# Side-chain swaps in a minibinder against a tegument protein

Target, a tegument protein or one domain of it: MTEIEKLDAMLTELHVNHDLHRRFPEMDKDFSDKDWGWQVTVNDKNFGGNWDAICGYGSYGFKQGLLEVMGNIRDDNGVEGWLTAEQVVEIARKAGQQT

Starting binder, 84 residues: MSEEEKFELLKLMLAVLIEVIELILELGKEYPDNKELQKLVRKIPTTVRSFLRQIQAGKVDKALYQEIVDFKEESIKEIEEVLQ

Predicted structure:
């Protein structure tokens, strides 16, 4: 099970409002050396608000199968990479506790 | 704009962002001890991610494409100044 699949499963079990999808499904497969990969989007006030996690071309940790997040779970709304699914959930959980 | 024209523009937008991503990845590895460069390497990906989010939301137009091109040019200039 990949880290993005683990994240999807963990958020489902926690009843967090989220979605798992391909980042750019319309992309021509003739761009053969760029896999834009998967994204989880989260919209849940009780779990870090609005943020997303990606694993695909250009994301921090992609070569290691690790996740990159961006959005309200970051203090500066910047990006953070090289995260496991468990680390992402822990970051989002802590952000939710500060409401 | 037709769906075909939007798709061609999408490909152009992604091509420019790919150039920026590749540059940042290479420079981040090549200059790990240059603190000014590392600030740019951390900062630029946030803007790249913001553009990608707009494209995913369906904002595929010439105005956004020009913003992306301008961003690439500005990023290259900032990097060159830090590496002089």
């Amino acid at each position: 099970m990949t880290e993005i699949e683990k994240l999807d499963a963990m958020l489902t079990e926690l009843h967090v409002n989220h979605d798992l999808h391909r980042r750019f499904p319309e992309m021509d497969k003739d761009f053969s050396d760029k896999d834009w990969g998967w994204q989880v989007t989260v919209n849940d006030k009780n779990f870090g608000g609005n943020w997303d996690a990606i694993c695909g071309y250009g994301s921090y940790g992609f070569k290691q199968g690790l996740l990159e997040v961006m959005g309200n779970i970051r203090d500066d709304n910047g990006v953070e990479g090289w995260l496991t699914a468990e680390q992402v959930v822990e970051i989002a959980r802590k952000a939710g506790q500060q409401t | 704009m037709s769906e075909e024209e939007k798709f061609e523009l999408l490909k152009l937008m992604l091509a420019v962002l790919i150039e920026v991503i590749e540059l940042i990845l290479e420079l981040g590895k090549e200059y790990p001890d240059n603190k000014e460069l590392q600030k740019l390497v951390r900062k630029i990906p946030t803007t790249v991610r913001s553009f990608l989010r707009q494209i995913q939301a369906g904002k595929v137009d010439k105005a956004l494409y020009q913003e992306i091109v301008d961003f690439k040019e500005e990023s290259i200039k900032e990097i060159e100044e830090v590496l002089q």

The target site combined a hydrophobic patch (F24, M27, F31, W36), the tyrosines Y57 and Y60, and a sheet where acidic D52 and E68 lay beside I54 and M70. Binder helix 1 ran along the patch to Y57, while helix 2 reached from Y60 across the sheet to F24. All structures and binding effects described here were computed, not measured.

Each round was compared with the working design, the best sequence up to that point. Swaps were carried forward only where stated.

## The acidic sheet and the face of helix 1

In round 1, R49->M on helix 2 was predicted to be strongly deleterious. The arginine had formed salt bridges with target D52 and E68 while resting against I54 and M70. Methionine offered a long chain without the charge, and the variant could not be placed reliably on the target.

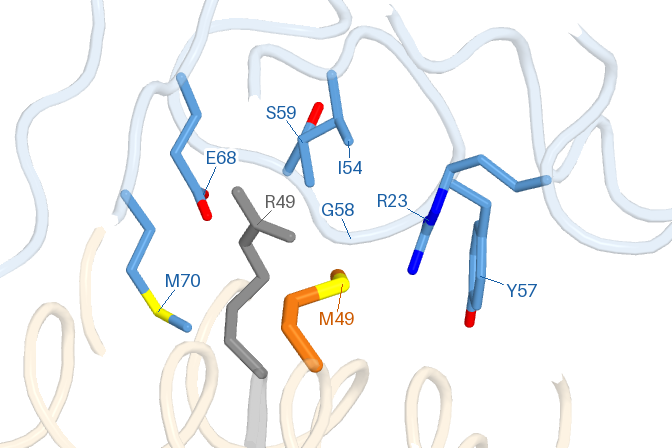
Binder R49->M near target I54, E68 and M70, with the old side chain gray, the new one orange and target residues blue. Each close-up shows one of several predicted models, with close polar atoms joined by dashes; a bond that most other predictions lack is treated as absent in the text.

Round 2 tried E22->D on helix 1, and predicted binding was reduced. Aspartate kept the hydrogen bond to target Y57 and added a salt bridge with K34, but lost glutamate's packing against the tyrosine. That packing may have been worth more than the new charge pair.

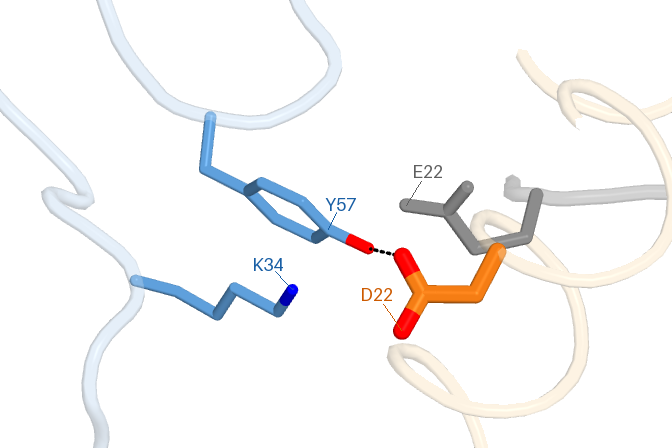
Binder E22->D with target K34 and Y57.

The helix 1 swap K11->I, in round 3, was computed to be highly unfavorable. Lysine had lain against target M27 and F31, and with isoleucine no dependable complex emerged. A branched side chain perhaps could not follow the surface as flexible lysine did.

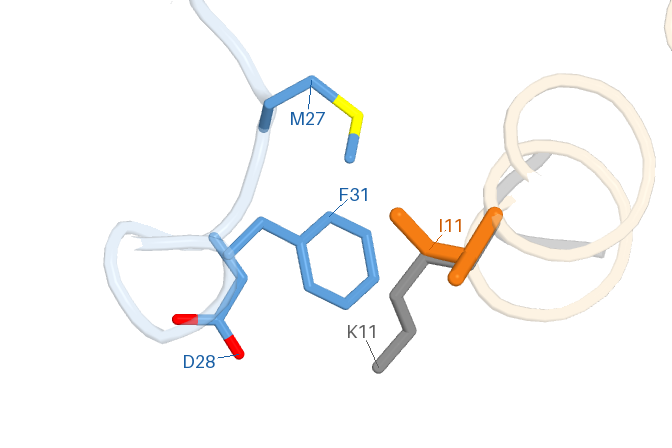
Binder K11->I, overlaid on the earlier pose, with target M27, D28 and F31.

Round 4 paired I18->N with R49->D and was predicted to impair binding severely. Binder I18, on helix 1, had contacted target K34, W36 and Y57. The swaps made this position polar and put a negative charge where arginine had met the target's acids. Either could have been responsible, and the binding mode was left uncertain.

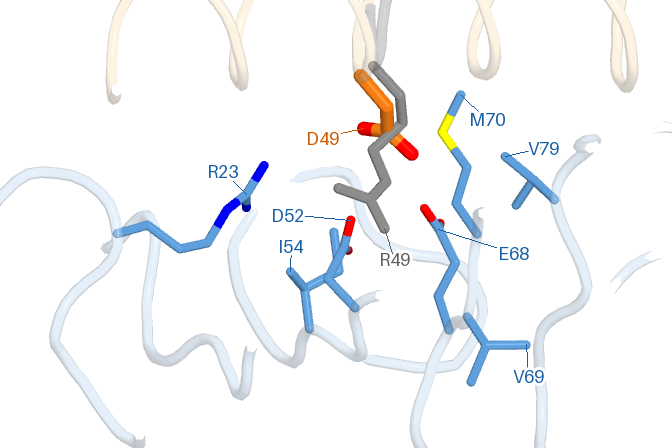
Binder R49->D with target D52, I54, E68 and M70.

With E22->W in round 5, the design was far inferior by the score. The model gave no trustworthy placement to compare with glutamate's hydrogen bond to target Y57. Taken with the aspartate result, this suggested a position suited to glutamate's particular reach and polarity.

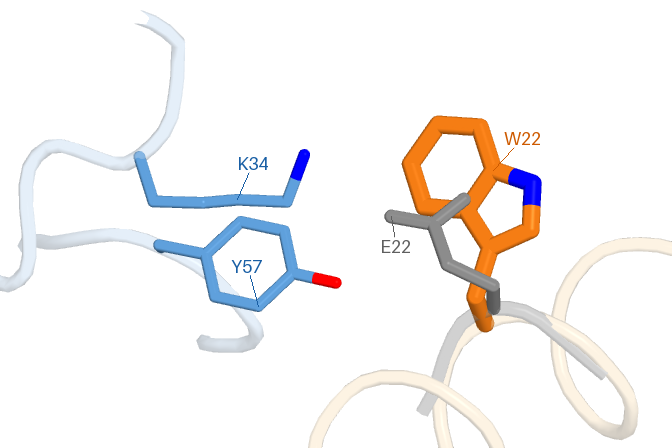
Binder E22->W, overlaid on the earlier pose, with target K34 and Y57.

## The hydrophobic patch and the surface around target E68

Round 6 combined L14->M and P45->N, and predicted binding was greatly improved. On helix 1, methionine met the same target residues as leucine: F24, M27 and W36. On helix 2, asparagine kept proline's contact with target Y60 and also reached V79.

Nearby, binder T46 gained a hydrogen bond to the backbone of target V79 and binder I21 reached target W36, while hydrogen bonds from binder V41 and R53 to target Y60 and M70 disappeared. Removing a proline may have relaxed the helix, but neither swap was tested alone. Both entered the working design.

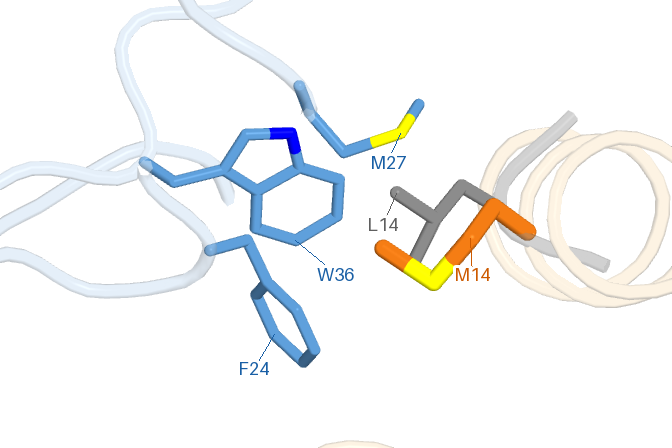
Binder L14->M with target F24, M27 and W36.

In round 7, R49->I with Q56->H was computed to be very unfavorable. These helix 2 swaps removed both the charge facing target D52 and E68 and the glutamine that hydrogen-bonded to Q39. No reliable structure resulted, and their effects could not be separated.

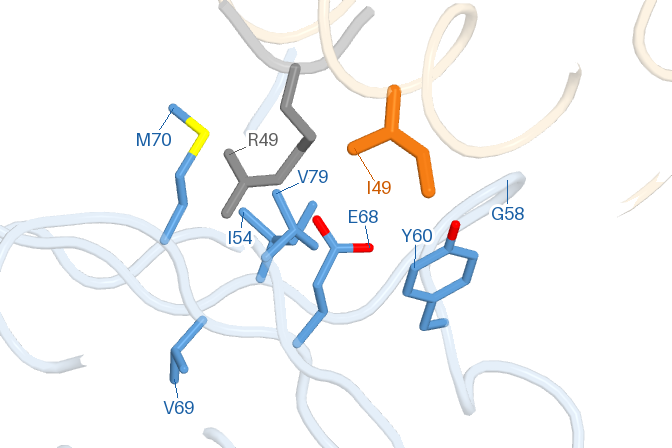
Binder R49->I with target I54, E68, M70 and V79.

Round 8 tested R49->Y, which was predicted to be highly deleterious. Tyrosine preserved the packing against target I54, M70 and V79 and hydrogen-bonded to D52, but the salt bridges were gone. Filling the space apparently could not replace the positive charge.

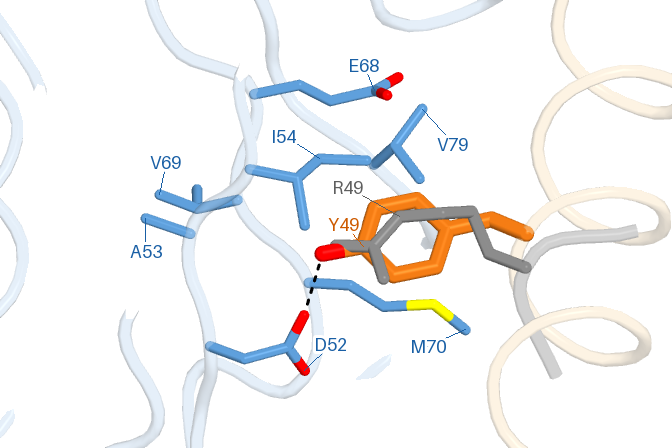
Binder R49->Y with target D52, I54, E68, M70 and V79.

N45->H, in round 9, was predicted to improve binding. Histidine retained the contacts with target Y60 and V79 and added both packing and a hydrogen bond to E68. Its larger polar ring probably suited this meeting of aromatic and acidic surfaces, although binder T46 lost its hydrogen bond to target V79. H45 joined M14 in the working design.

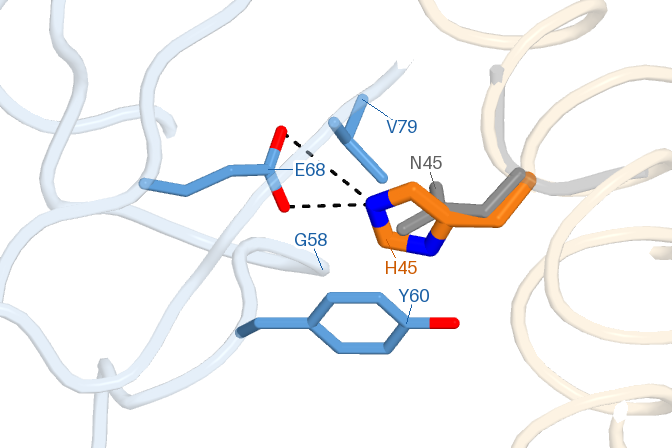
Binder N45->H with target G58, Y60, E68 and V79.

Round 10 introduced L10->F and R49->A, and the result was inferior by the score. Phenylalanine on helix 1 added target F24 to leucine's contacts with E26 and M27. Alanine only grazed the sheet and made no salt bridges, the likelier source of the decline given the earlier swaps there.

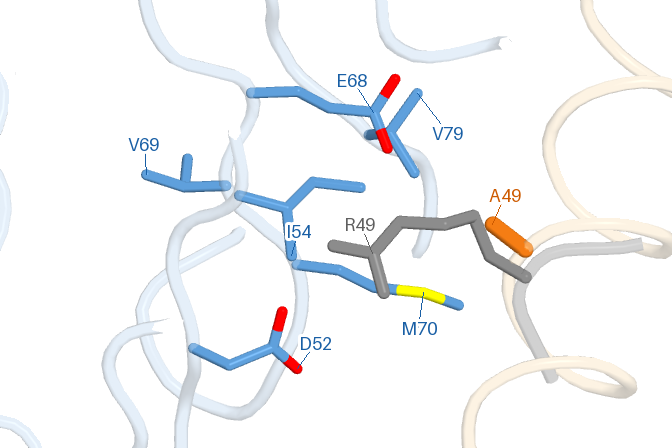
Binder R49->A with target D52, E68, M70 and V79.

In round 11, A15->K with R49->M was computed to be unfavorable. Binder position 15 made no lasting target contact before or after. Methionine lay against target G58 in place of arginine's partners, again pointing to the lost salt bridges. The penalty was smaller than in round 1, but both the background and the companion swap differed.

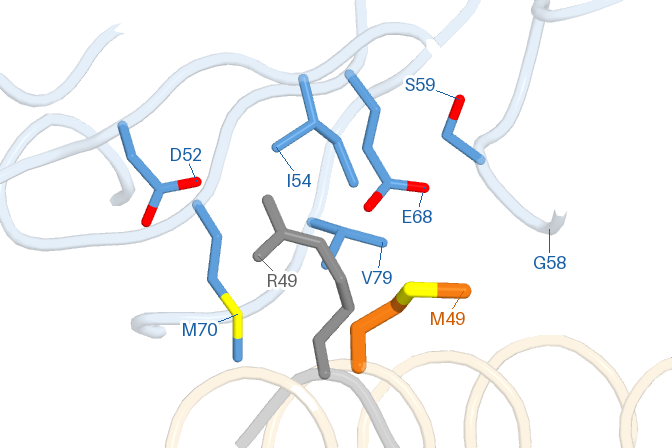
Binder R49->M with target D52, G58, E68 and M70.

## Along helices 1 and 2

Round 12 made I18->V and L27->V on helix 1, and predicted binding was essentially unchanged. Binder V18 still met target W36 and Y57 but no longer K34, while binder position 27 stayed out of steady contact. The aromatic contacts therefore seemed the more useful part of isoleucine's role.

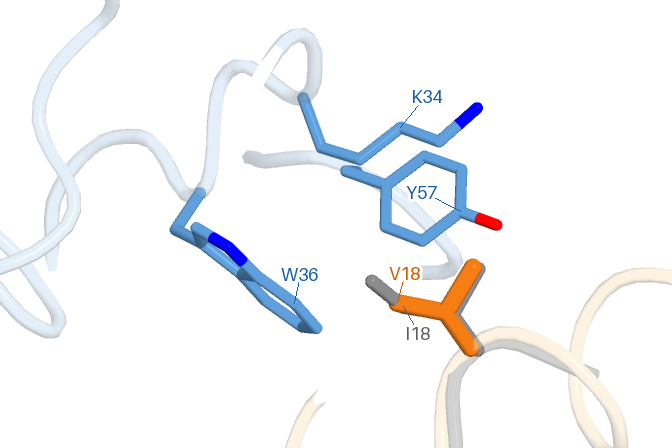
Binder I18->V with target K34, W36 and Y57.

The helix 2 pair V41->F and T46->I, in round 13, was predicted to be neutral. Phenylalanine, like valine, only brushed target Y60. Isoleucine settled against target V79, where threonine had made glancing contact. Extra hydrophobic bulk appeared to offer little beside these loops.

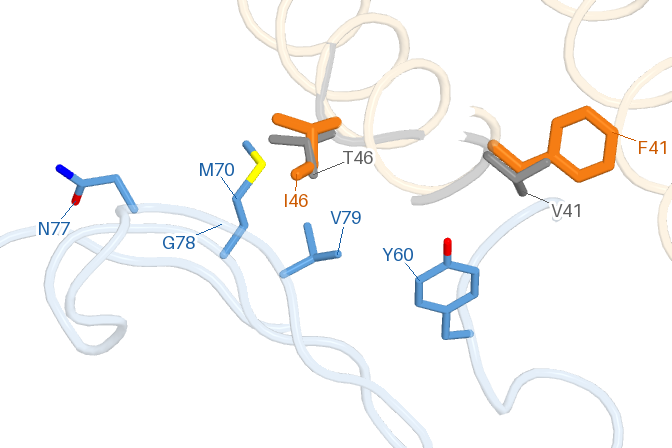
Binder T46->I and V41->F with target Y60, M70, N77, G78 and V79.

Round 14 brought L10->K and D70->N, leaving the design about level by the score. Lysine formed a salt bridge with target E26 and kept leucine's contact with M27. Neighboring binder K11 traded target F31 for a salt bridge with D30, and position 70 on binder helix 3 had no steady partner. Such charge pairs may barely repay the cost of shedding water.

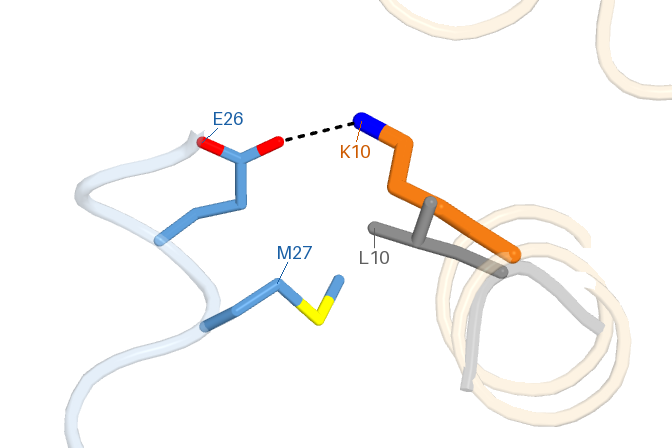
Binder L10->K with target E26 and M27.

In round 15, R49->H was predicted to impair binding sharply. Histidine hydrogen-bonded to the backbone of target G58 but reproduced neither arginine's salt bridges nor its packing. Shorter and mostly uncharged, it was presumably unable to span target D52 and E68.

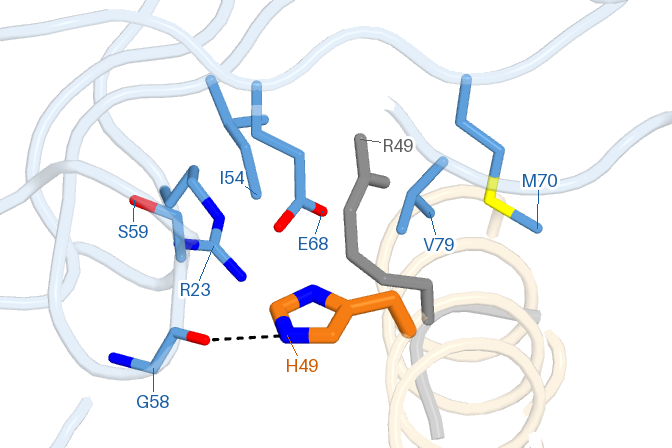
Binder R49->H with target I54, G58, E68 and M70.

Round 16 combined the reversion M14->L with L25->F and was predicted to be neutral. Leucine covered target F24, M27 and W36 as methionine had. Phenylalanine, farther along helix 1, made new contacts with target G58 and Y60. Methionine may thus have been dispensable, unless the two swaps offset each other.

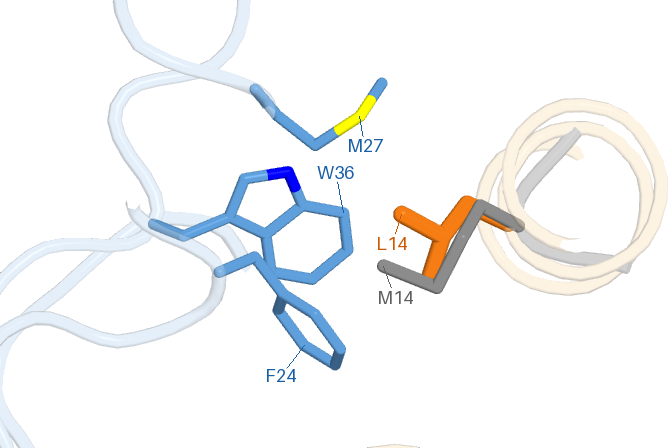
Binder M14->L with target F24, M27 and W36.

## The interface as a whole

The best design came from round 9. It carried L14->M and P45->H relative to the start, was far superior to it by the score, and had a confidently predicted interface.

Final binder: MSEEEKFELLKLMMAVLIEVIELILELGKEYPDNKELQKLVRKIHTTVRSFLRQIQAGKVDKALYQEIVDFKEESIKEIEEVLQ

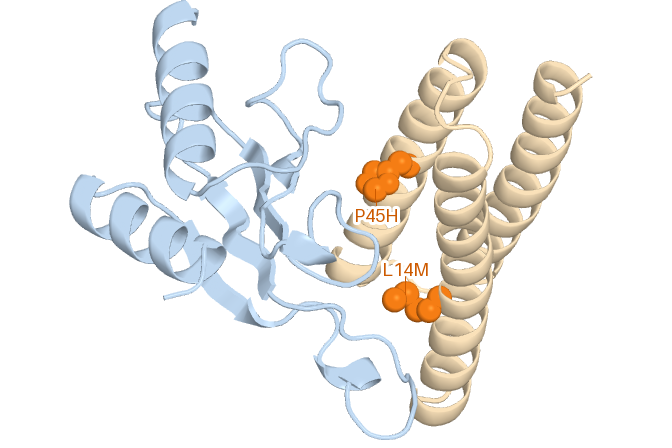
The final complex, with the target pale blue, the binder pale orange and the changed side chains, M14 and H45, as orange spheres.

Above all, the predictions favored arginine at binder position 49, pairing with target D52 and E68 while lying across I54 and M70. Every variant that replaced it fared worse, whether the substitute was acidic, aliphatic or aromatic. At position 45 they favored histidine, a polar ring able to touch target Y60 and V79 and hydrogen-bond to E68.

On helix 1, they favored hydrophobic side chains around target W36: methionine or possibly leucine at 14, and isoleucine or valine at 18. Lysine was preferred to isoleucine at 11, and glutamate to shorter aspartate or bulky tryptophan at 22. Binder L52, I55 and Q56 completed the cover of target F24, though none was tested alone. Variants with extra bulk at 25, 41 and 46, or a charge at 10, brought no predicted gain, and no added contact made up for losing R49.